# Tuning a minibinder against a nitrite reductase subunit

The target is the assimilatory nitrite reductase small subunit from Paenibacillaceae.

Target sequence: MGDFTKTITIGRVEEFPVQLGRVVQIGEEQVCVFRLSDGSMYALEDKSPYRGGPLSEGIVSGKYVYDPLYDWKICLESGQVQAPDTGQVKTYPLQVIDNIVSINMECR

Starting binder: GVDVDALVAGMTPEDAVRYVRDNFDEIMEDRGFRQRMFERTYERFASLAGVDAGEARAVDKAKFRKLLAMAVNFQMDPAEAERQLVAFLRSQ

Co-folded model of the target and the binder:
Amino acid sequence: MGDFTKTITIGRVEEFPVQLGRVVQIGEEQVCVFRLSDGSMYALEDKSPYRGGPLSEGIVSGKYVYDPLYDWKICLESGQVQAPDTGQVKTYPLQVIDNIVSINMECR
Amino acid sequence: GVDVDALVAGMTPEDAVRYVRDNFDEIMEDRGFRQRMFERTYERFASLAGVDAGEARAVDKAKFRKLLAMAVNFQMDPAEAERQLVAFLRSQ
Repeated sequence: MGDFTKTITIGRVEEFPVQLGRVVQIGEEQVCVFRLSDGSMYALEDKSPYRGGPLSEGIVSGKYVYDPLYDWKICLESGQVQAPDTGQVKTYPLQVIDNIVSINMECR
Repeated sequence: GVDVDALVAGMTPEDAVRYVRDNFDEIMEDRGFRQRMFERTYERFASLAGVDAGEARAVDKAKFRKLLAMAVNFQMDPAEAERQLVAFLRSQ
């Protein structure tokens, strides 16, 4: 289900600290937004798949976040948990246009 | 390799911050090394702060680990990082 999407502006790039997850509340969802040192940005749900706590409390290194409680390595681009662990974290398409950050949310 | 227990035991907390800064990529690439380094560093800081590491909540250790990584990534002076991390532990 994702027949409709809504584009939501969440701020300017400089409002997101480098190498840190920042939570944005959008409706009922908490979305963790990551800005990396190479300028790339990613948006994931702020929840590790296995009791690992909020991703905003995880260490960011490379294109990965490491969940705070079990140190699961999660790819920021795909949301895929890396071996030897398993799981998936929901991702949200994100755009940066003229220094404005927006994400796409599925609507009902 | 590196015997993390012996290595960290010989460091001041400031030296531990400096080591994590200087070896951050290597630490993040190896889960065993990463987990051992952050655990031993936490214990070193807990001792300095007068906090019982054995009674620490998992979420507080996770926050310590994140704060240490942030201090390193933001290139905070190691002495300042030590002071901030000790203050964090004492505020728990």

Nothing here is measured: all structures and outcomes are computed predictions.

## 1. Position 22

The first design changes the binder's D to E at position 22, a helix 2 site with no steady target contact. This form is predicted to grip the target about as tightly as the starting binder, which remains the incumbent, our best so far. E22 stays clear of the target too, which likely explains the tie.

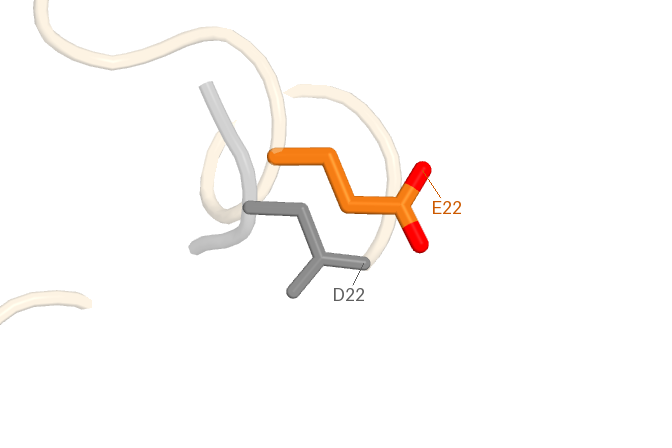
D to E at position 22, with the old side chain gray and the new orange; target residues, blue in close-ups, are too distant to appear. Throughout, dashed lines are the polar contacts of just the one model drawn; a bond that most other predictions lack is treated as absent in the text.

## 2. Positions 58 and 73

The binder's A58 grazes target L69, and its N73 grazes target V60. Introduce A to M at position 58 and N to L at position 73, and you get no real shift in predicted binding. M58 packs against target L69, while L73 only skims target Q19 and V60. Extra hydrophobic bulk seems to buy little here, and neither mutation is kept.

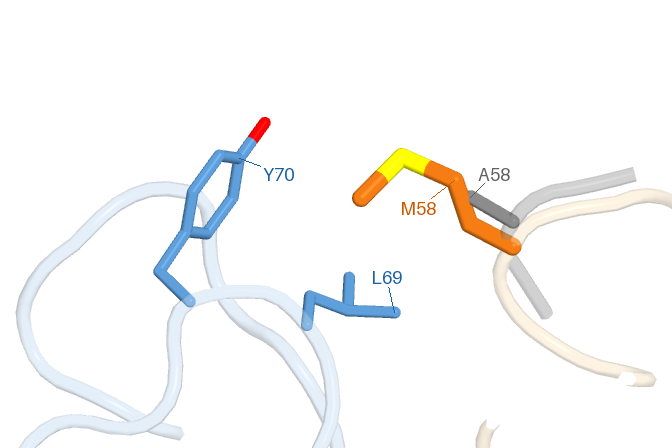
A to M at position 58, beside target L69 and Y70.

## 3. Position 31

Next comes R to F at position 31, where arginine forms a salt bridge with target D85 and a hydrogen bond to the backbone of target D71. The variant is predicted to bind far worse. It cannot be placed reliably on the target, plausibly because phenylalanine can supply neither polar interaction.

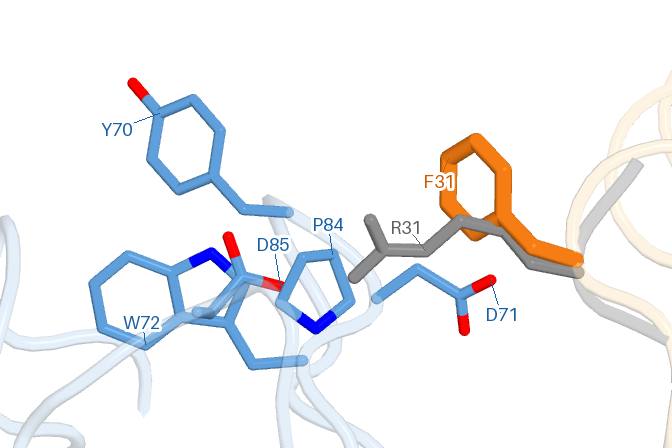
R to F at position 31, near target D71, W72 and D85.

## 4. Positions 35 and 38

The binder's Q35 brushes target Y70 and D71, and its F38 rests on target I59. With Q to F at position 35 and F to Y at position 38 in place, the binder is predicted to fall far short of the incumbent. Y38 still meets I59, but F35 finds no steady partner, and binder R65 loses its hold on target I59 and D71. Added bulk may disturb that neighborhood, though either mutation could be responsible.

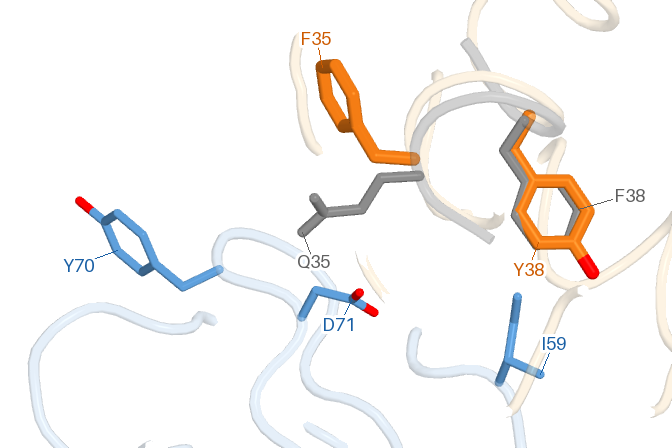
F to Y at position 38 and Q to F at position 35, with target I59, Y70 and D71.

## 5. Positions 62 and 66

Binder A62 sits against target P68, while binder K66 pairs with target E57 and hydrogen-bonds to the backbone of target S56. If we change A to I at position 62 and K to N at position 66, the binder is expected to bind worse. I62 reaches target L69 as well as P68, but N66 manages only a hydrogen bond to E57's backbone. The lost charge pair probably outweighs the extra packing.

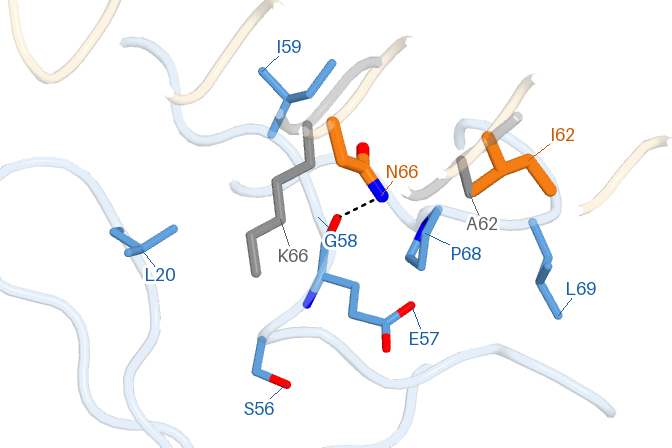
K to N at position 66 and A to I at position 62, with target S56, E57, P68 and L69.

## 6. Positions 31 and 62

This design combines R to K at position 31, facing target D71 and D85, with A to G at position 62, facing target P68. The variant shows poorer predicted binding. K31 keeps the salt bridge and touches D71 but lacks the backbone hydrogen bond, and G62 hardly reaches P68. Charge alone may not replace arginine, although the missing alanine methyl could also matter.

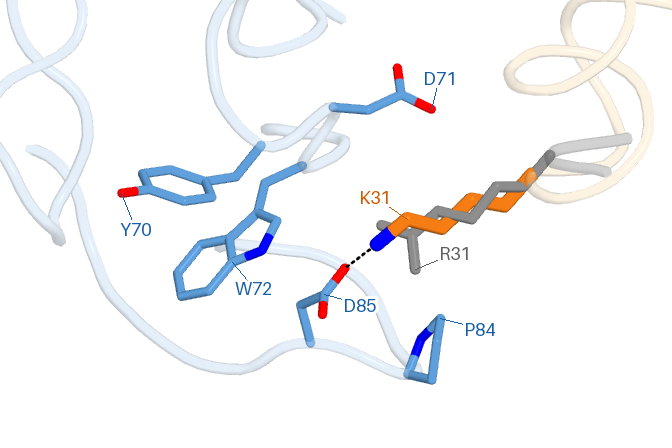
R to K at position 31, near target D71 and D85.

## 7. Positions 28 and 66

Binder M28 lies across target I59, S61 and Y66, and binder K66 holds target S56 and E57. The form with M to V at position 28 and K to H at position 66 is predicted to grip far less tightly. No dependable binding arrangement emerges. Both replacements are shorter, and histidine is mostly uncharged, so separate footholds may weaken at once.

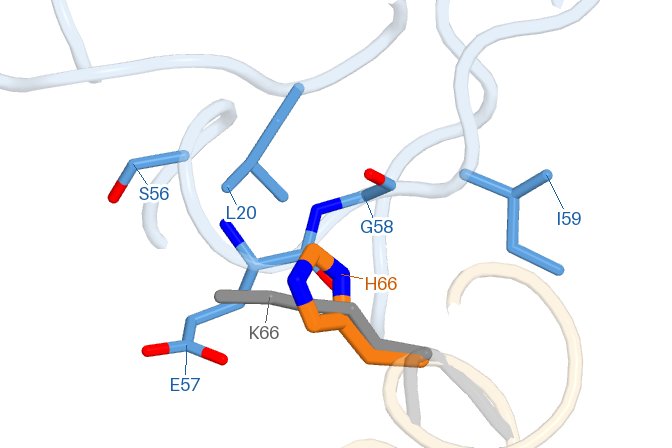
K to H at position 66, overlaid on the earlier design's pose, with target S56, E57 and I59.

## 8. Positions 34 and 74

Binder R34 leans on target Y66 and pairs with target D71, while binder F74 grazes target V18. Introduce R to K at position 34 and F to V at position 74, and predicted binding declines. K34 retains the salt bridge but not the packing, V74 meets target L20, and contacts shift elsewhere. Arginine's broad, flat tip may suit the aromatic Y66 better, but this pair cannot establish that.

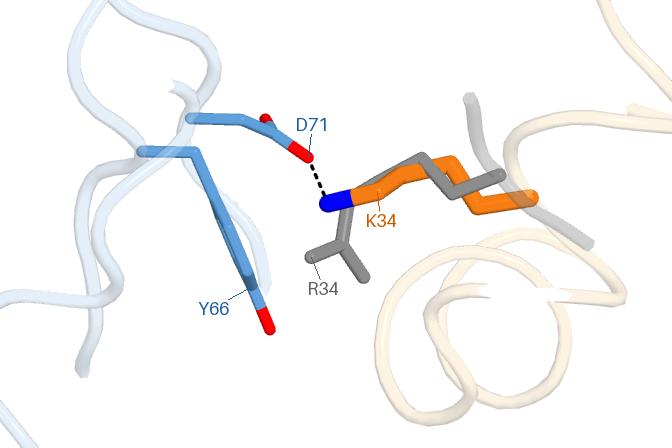
R to K at position 34, with target Y66 and D71.

## 9. Position 69

The mutation A to R at position 69 replaces a methyl group tucked against target I59. The variant binds worse in the prediction. R69 keeps that contact and adds a hydrogen bond to the backbone of target V60, but binder R65 and K66 lose their salt bridges. A long side chain here seems to displace its neighbors from their partners.

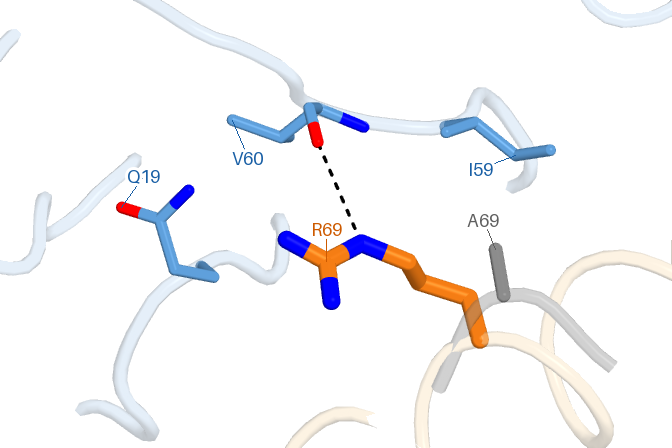
A to R at position 69, with target Q19, I59 and V60.

## 10. Positions 63 and 70

Binder K63 touches target E57 without a salt bridge, and binder M70 rests on target L20. With K to R at position 63 and M to A at position 70, the binder is predicted to outperform the incumbent, and both mutations carry forward. R63 forms a salt bridge with E57, while A70 still reaches L20. The new charge pair is a plausible cause, though a smaller residue at 70 may also ease the fit.

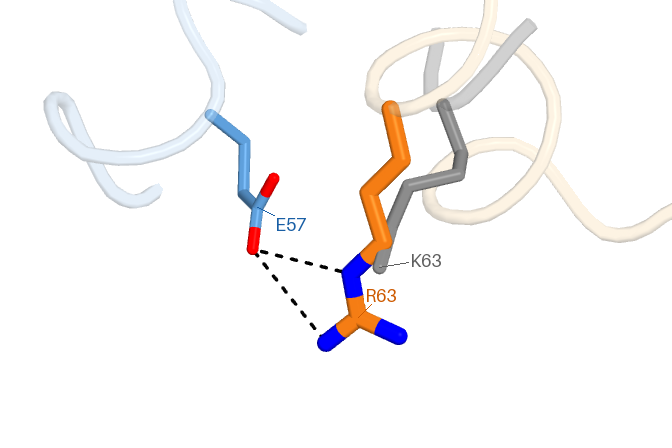
K to R at position 63, beside target E57.

## 11. Positions 35 and 63

Binder Q35 skims target Y70 and D71, and the new R63 pairs with target E57. If we change Q to N at position 35 and R to Y at position 63, the binder is expected to bind far worse. N35 only brushes D71, Y63 touches E57 with no charge to offer, and binder R65 loses its bridge to D71. Weaker pairing with these acids is the likely cost.

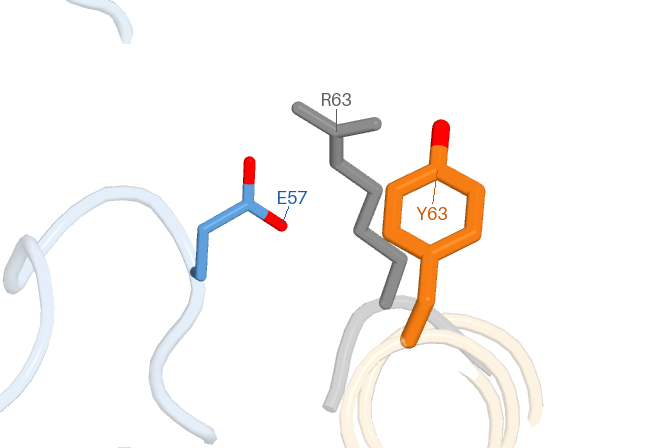
R to Y at position 63, beside target E57.

## 12. Positions 31 and 38

Here R to I at position 31 replaces the partner of target D85, and F to L at position 38 replaces a ring lying on target I59. The variant shows much poorer modelled binding. I31 touches target D71 but loses D85, L38 scarcely reaches I59, and binder R65 again loses its salt bridge. Hydrophobic contact appears a poor substitute for charge here.

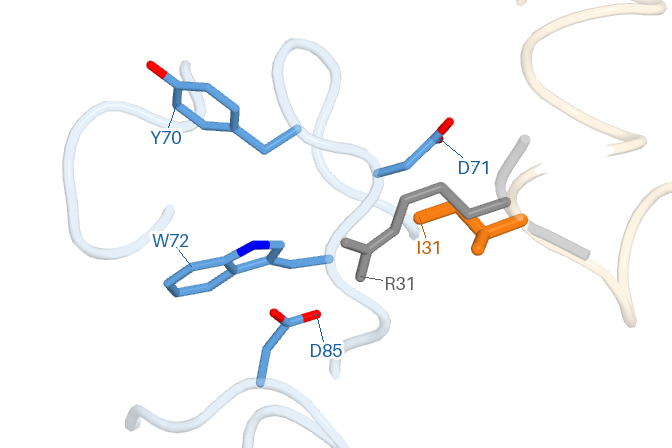
R to I at position 31, near target D71 and D85.

## 13. Positions 28 and 69

Binder M28 and A69 both press on target I59. The form with M to V at position 28 and A to F at position 69 has a looser predicted grip. F69 contacts I59, but V28 retains only target S61 and Y66, and binder F38 also loses I59. Valine may be too short, or phenylalanine may crowd the patch.

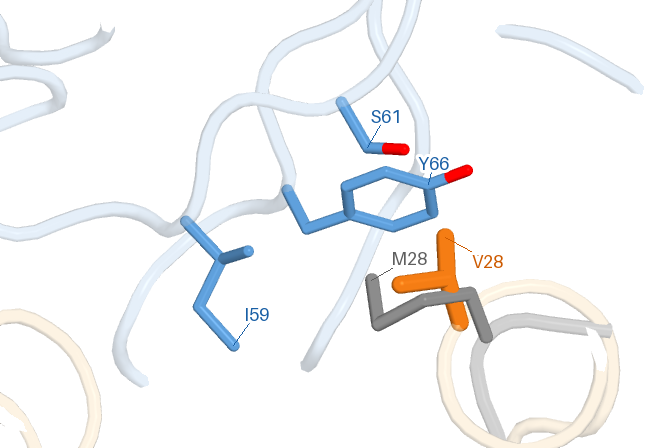
M to V at position 28, with target I59, S61 and Y66.

## 14. Positions 31 and 62

Binder R31 engages target D71 and D85, and binder A62 meets target P68. Introduce R to V at position 31 and A to L at position 62, and you get a steep decline in predicted binding. L62 still packs against P68, whereas V31 has no lasting target contact, making the missing arginine the likelier cause.

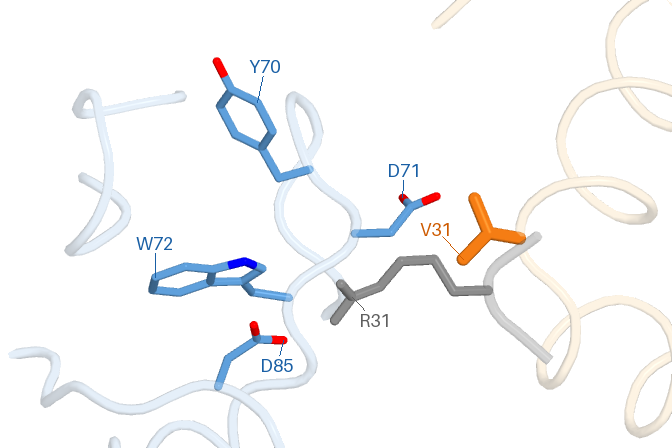
R to V at position 31, near target D71 and D85.

## 15. Position 69

The mutation A to K at position 69 revisits the alanine against target I59. This variant is predicted to bind far worse. K69 trades that packing for a hydrogen bond to the backbone of target V60, and binder R65 loses its bridge to target D71. As with arginine, a long cation seems to disrupt more than it adds.

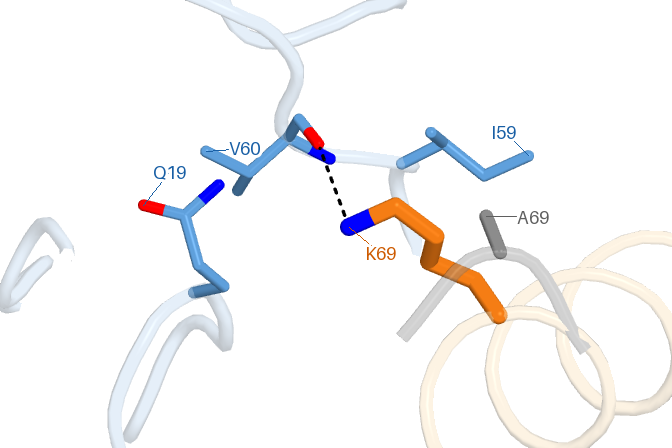
A to K at position 69, with target Q19, I59 and V60.

## 16. Positions 37 and 74

In the incumbent, M37 has no steady target contact, and F74 packs against target V18. With M to F at position 37 and F to L at position 74, the binder is predicted to beat the incumbent, so both are kept. F37 stays off the target and L74 still meets V18, so the contacts do not explain the gain.

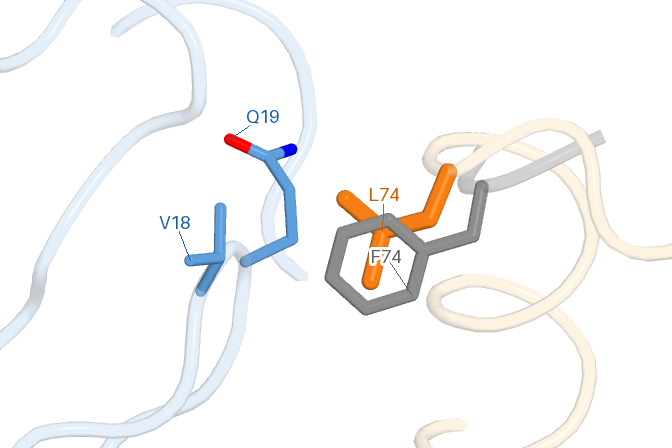
F to L at position 74, with target V18 and Q19.

## 17. Positions 31 and 70

Binder R31 holds target D71 and D85, and binder A70 sits on target L20. If we change R to E at position 31 and A to E at position 70, the binder is expected to bind far worse. Its placement on the target becomes uncertain. E31 is probably repelled by the aspartates, while E70 would put a charge against a hydrophobic leucine.

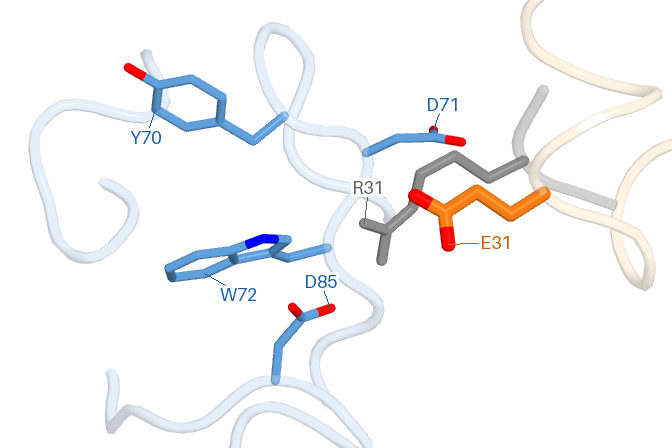
R to E at position 31, near target D71 and D85.

## 18. Position 73

The mutation N to Q at position 73 lengthens an amide side chain that only grazes target Q19 and V60. The variant shows better predicted binding and becomes the incumbent. Q73 hydrogen-bonds to Q19 and to V60's backbone, although binder F38 slips off target I59. The extra methylene apparently brings the amide within reach of both partners.

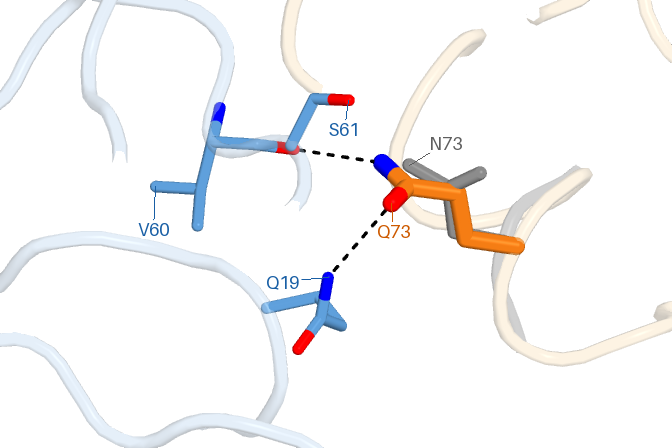
N to Q at position 73, with target Q19, V60 and S61.

## What this target wants

Design 18 is the overall best, with a confidently modelled interface and far better predicted binding than the start. It carries M to F at position 37, K to R at position 63, M to A at position 70, N to Q at position 73 and F to L at position 74.

Final binder: GVDVDALVAGMTPEDAVRYVRDNFDEIMEDRGFRQRFFERTYERFASLAGVDAGEARAVDKARFRKLLAAAVQLQMDPAEAERQLVAFLRSQ

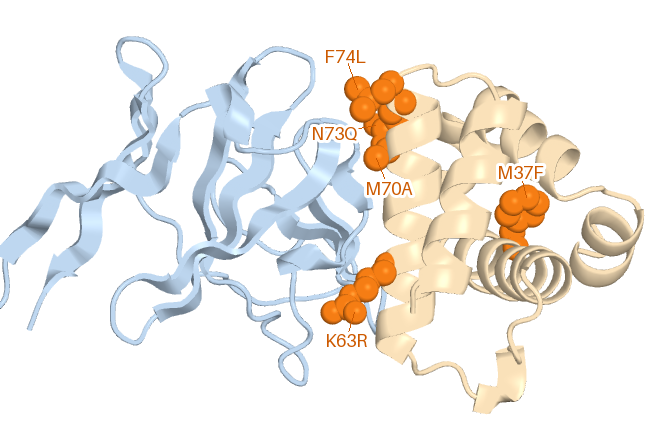
The final complex, with the target pale blue, the binder pale orange and the mutated side chains as orange spheres.

The predictions favor positive side chains matched to the target's acids: binder R31 with target D85, binder R34 and R65 with target D71, and binder R63 and K66 with target E57. Every design that replaces R31 or breaks R65's salt bridge fares worse.

Around those charges, they favor fitted hydrophobic packing: a long M28 on target I59 and Y66, and small alanines at 62, 69 and 70 against target P68, I59 and L20 respectively. Binder L74 sits on target V18, and glutamine at 73 offers the reach to hydrogen-bond with target Q19 and V60. Support for most of the packing choices comes from paired mutations, so it is less certain.

The predictions argue against removing or reversing the interface's positive charges, shortening M28, enlarging A69, or adding bulk at 35 and 38 together. A new contact seems a poor bargain when it costs an existing salt bridge.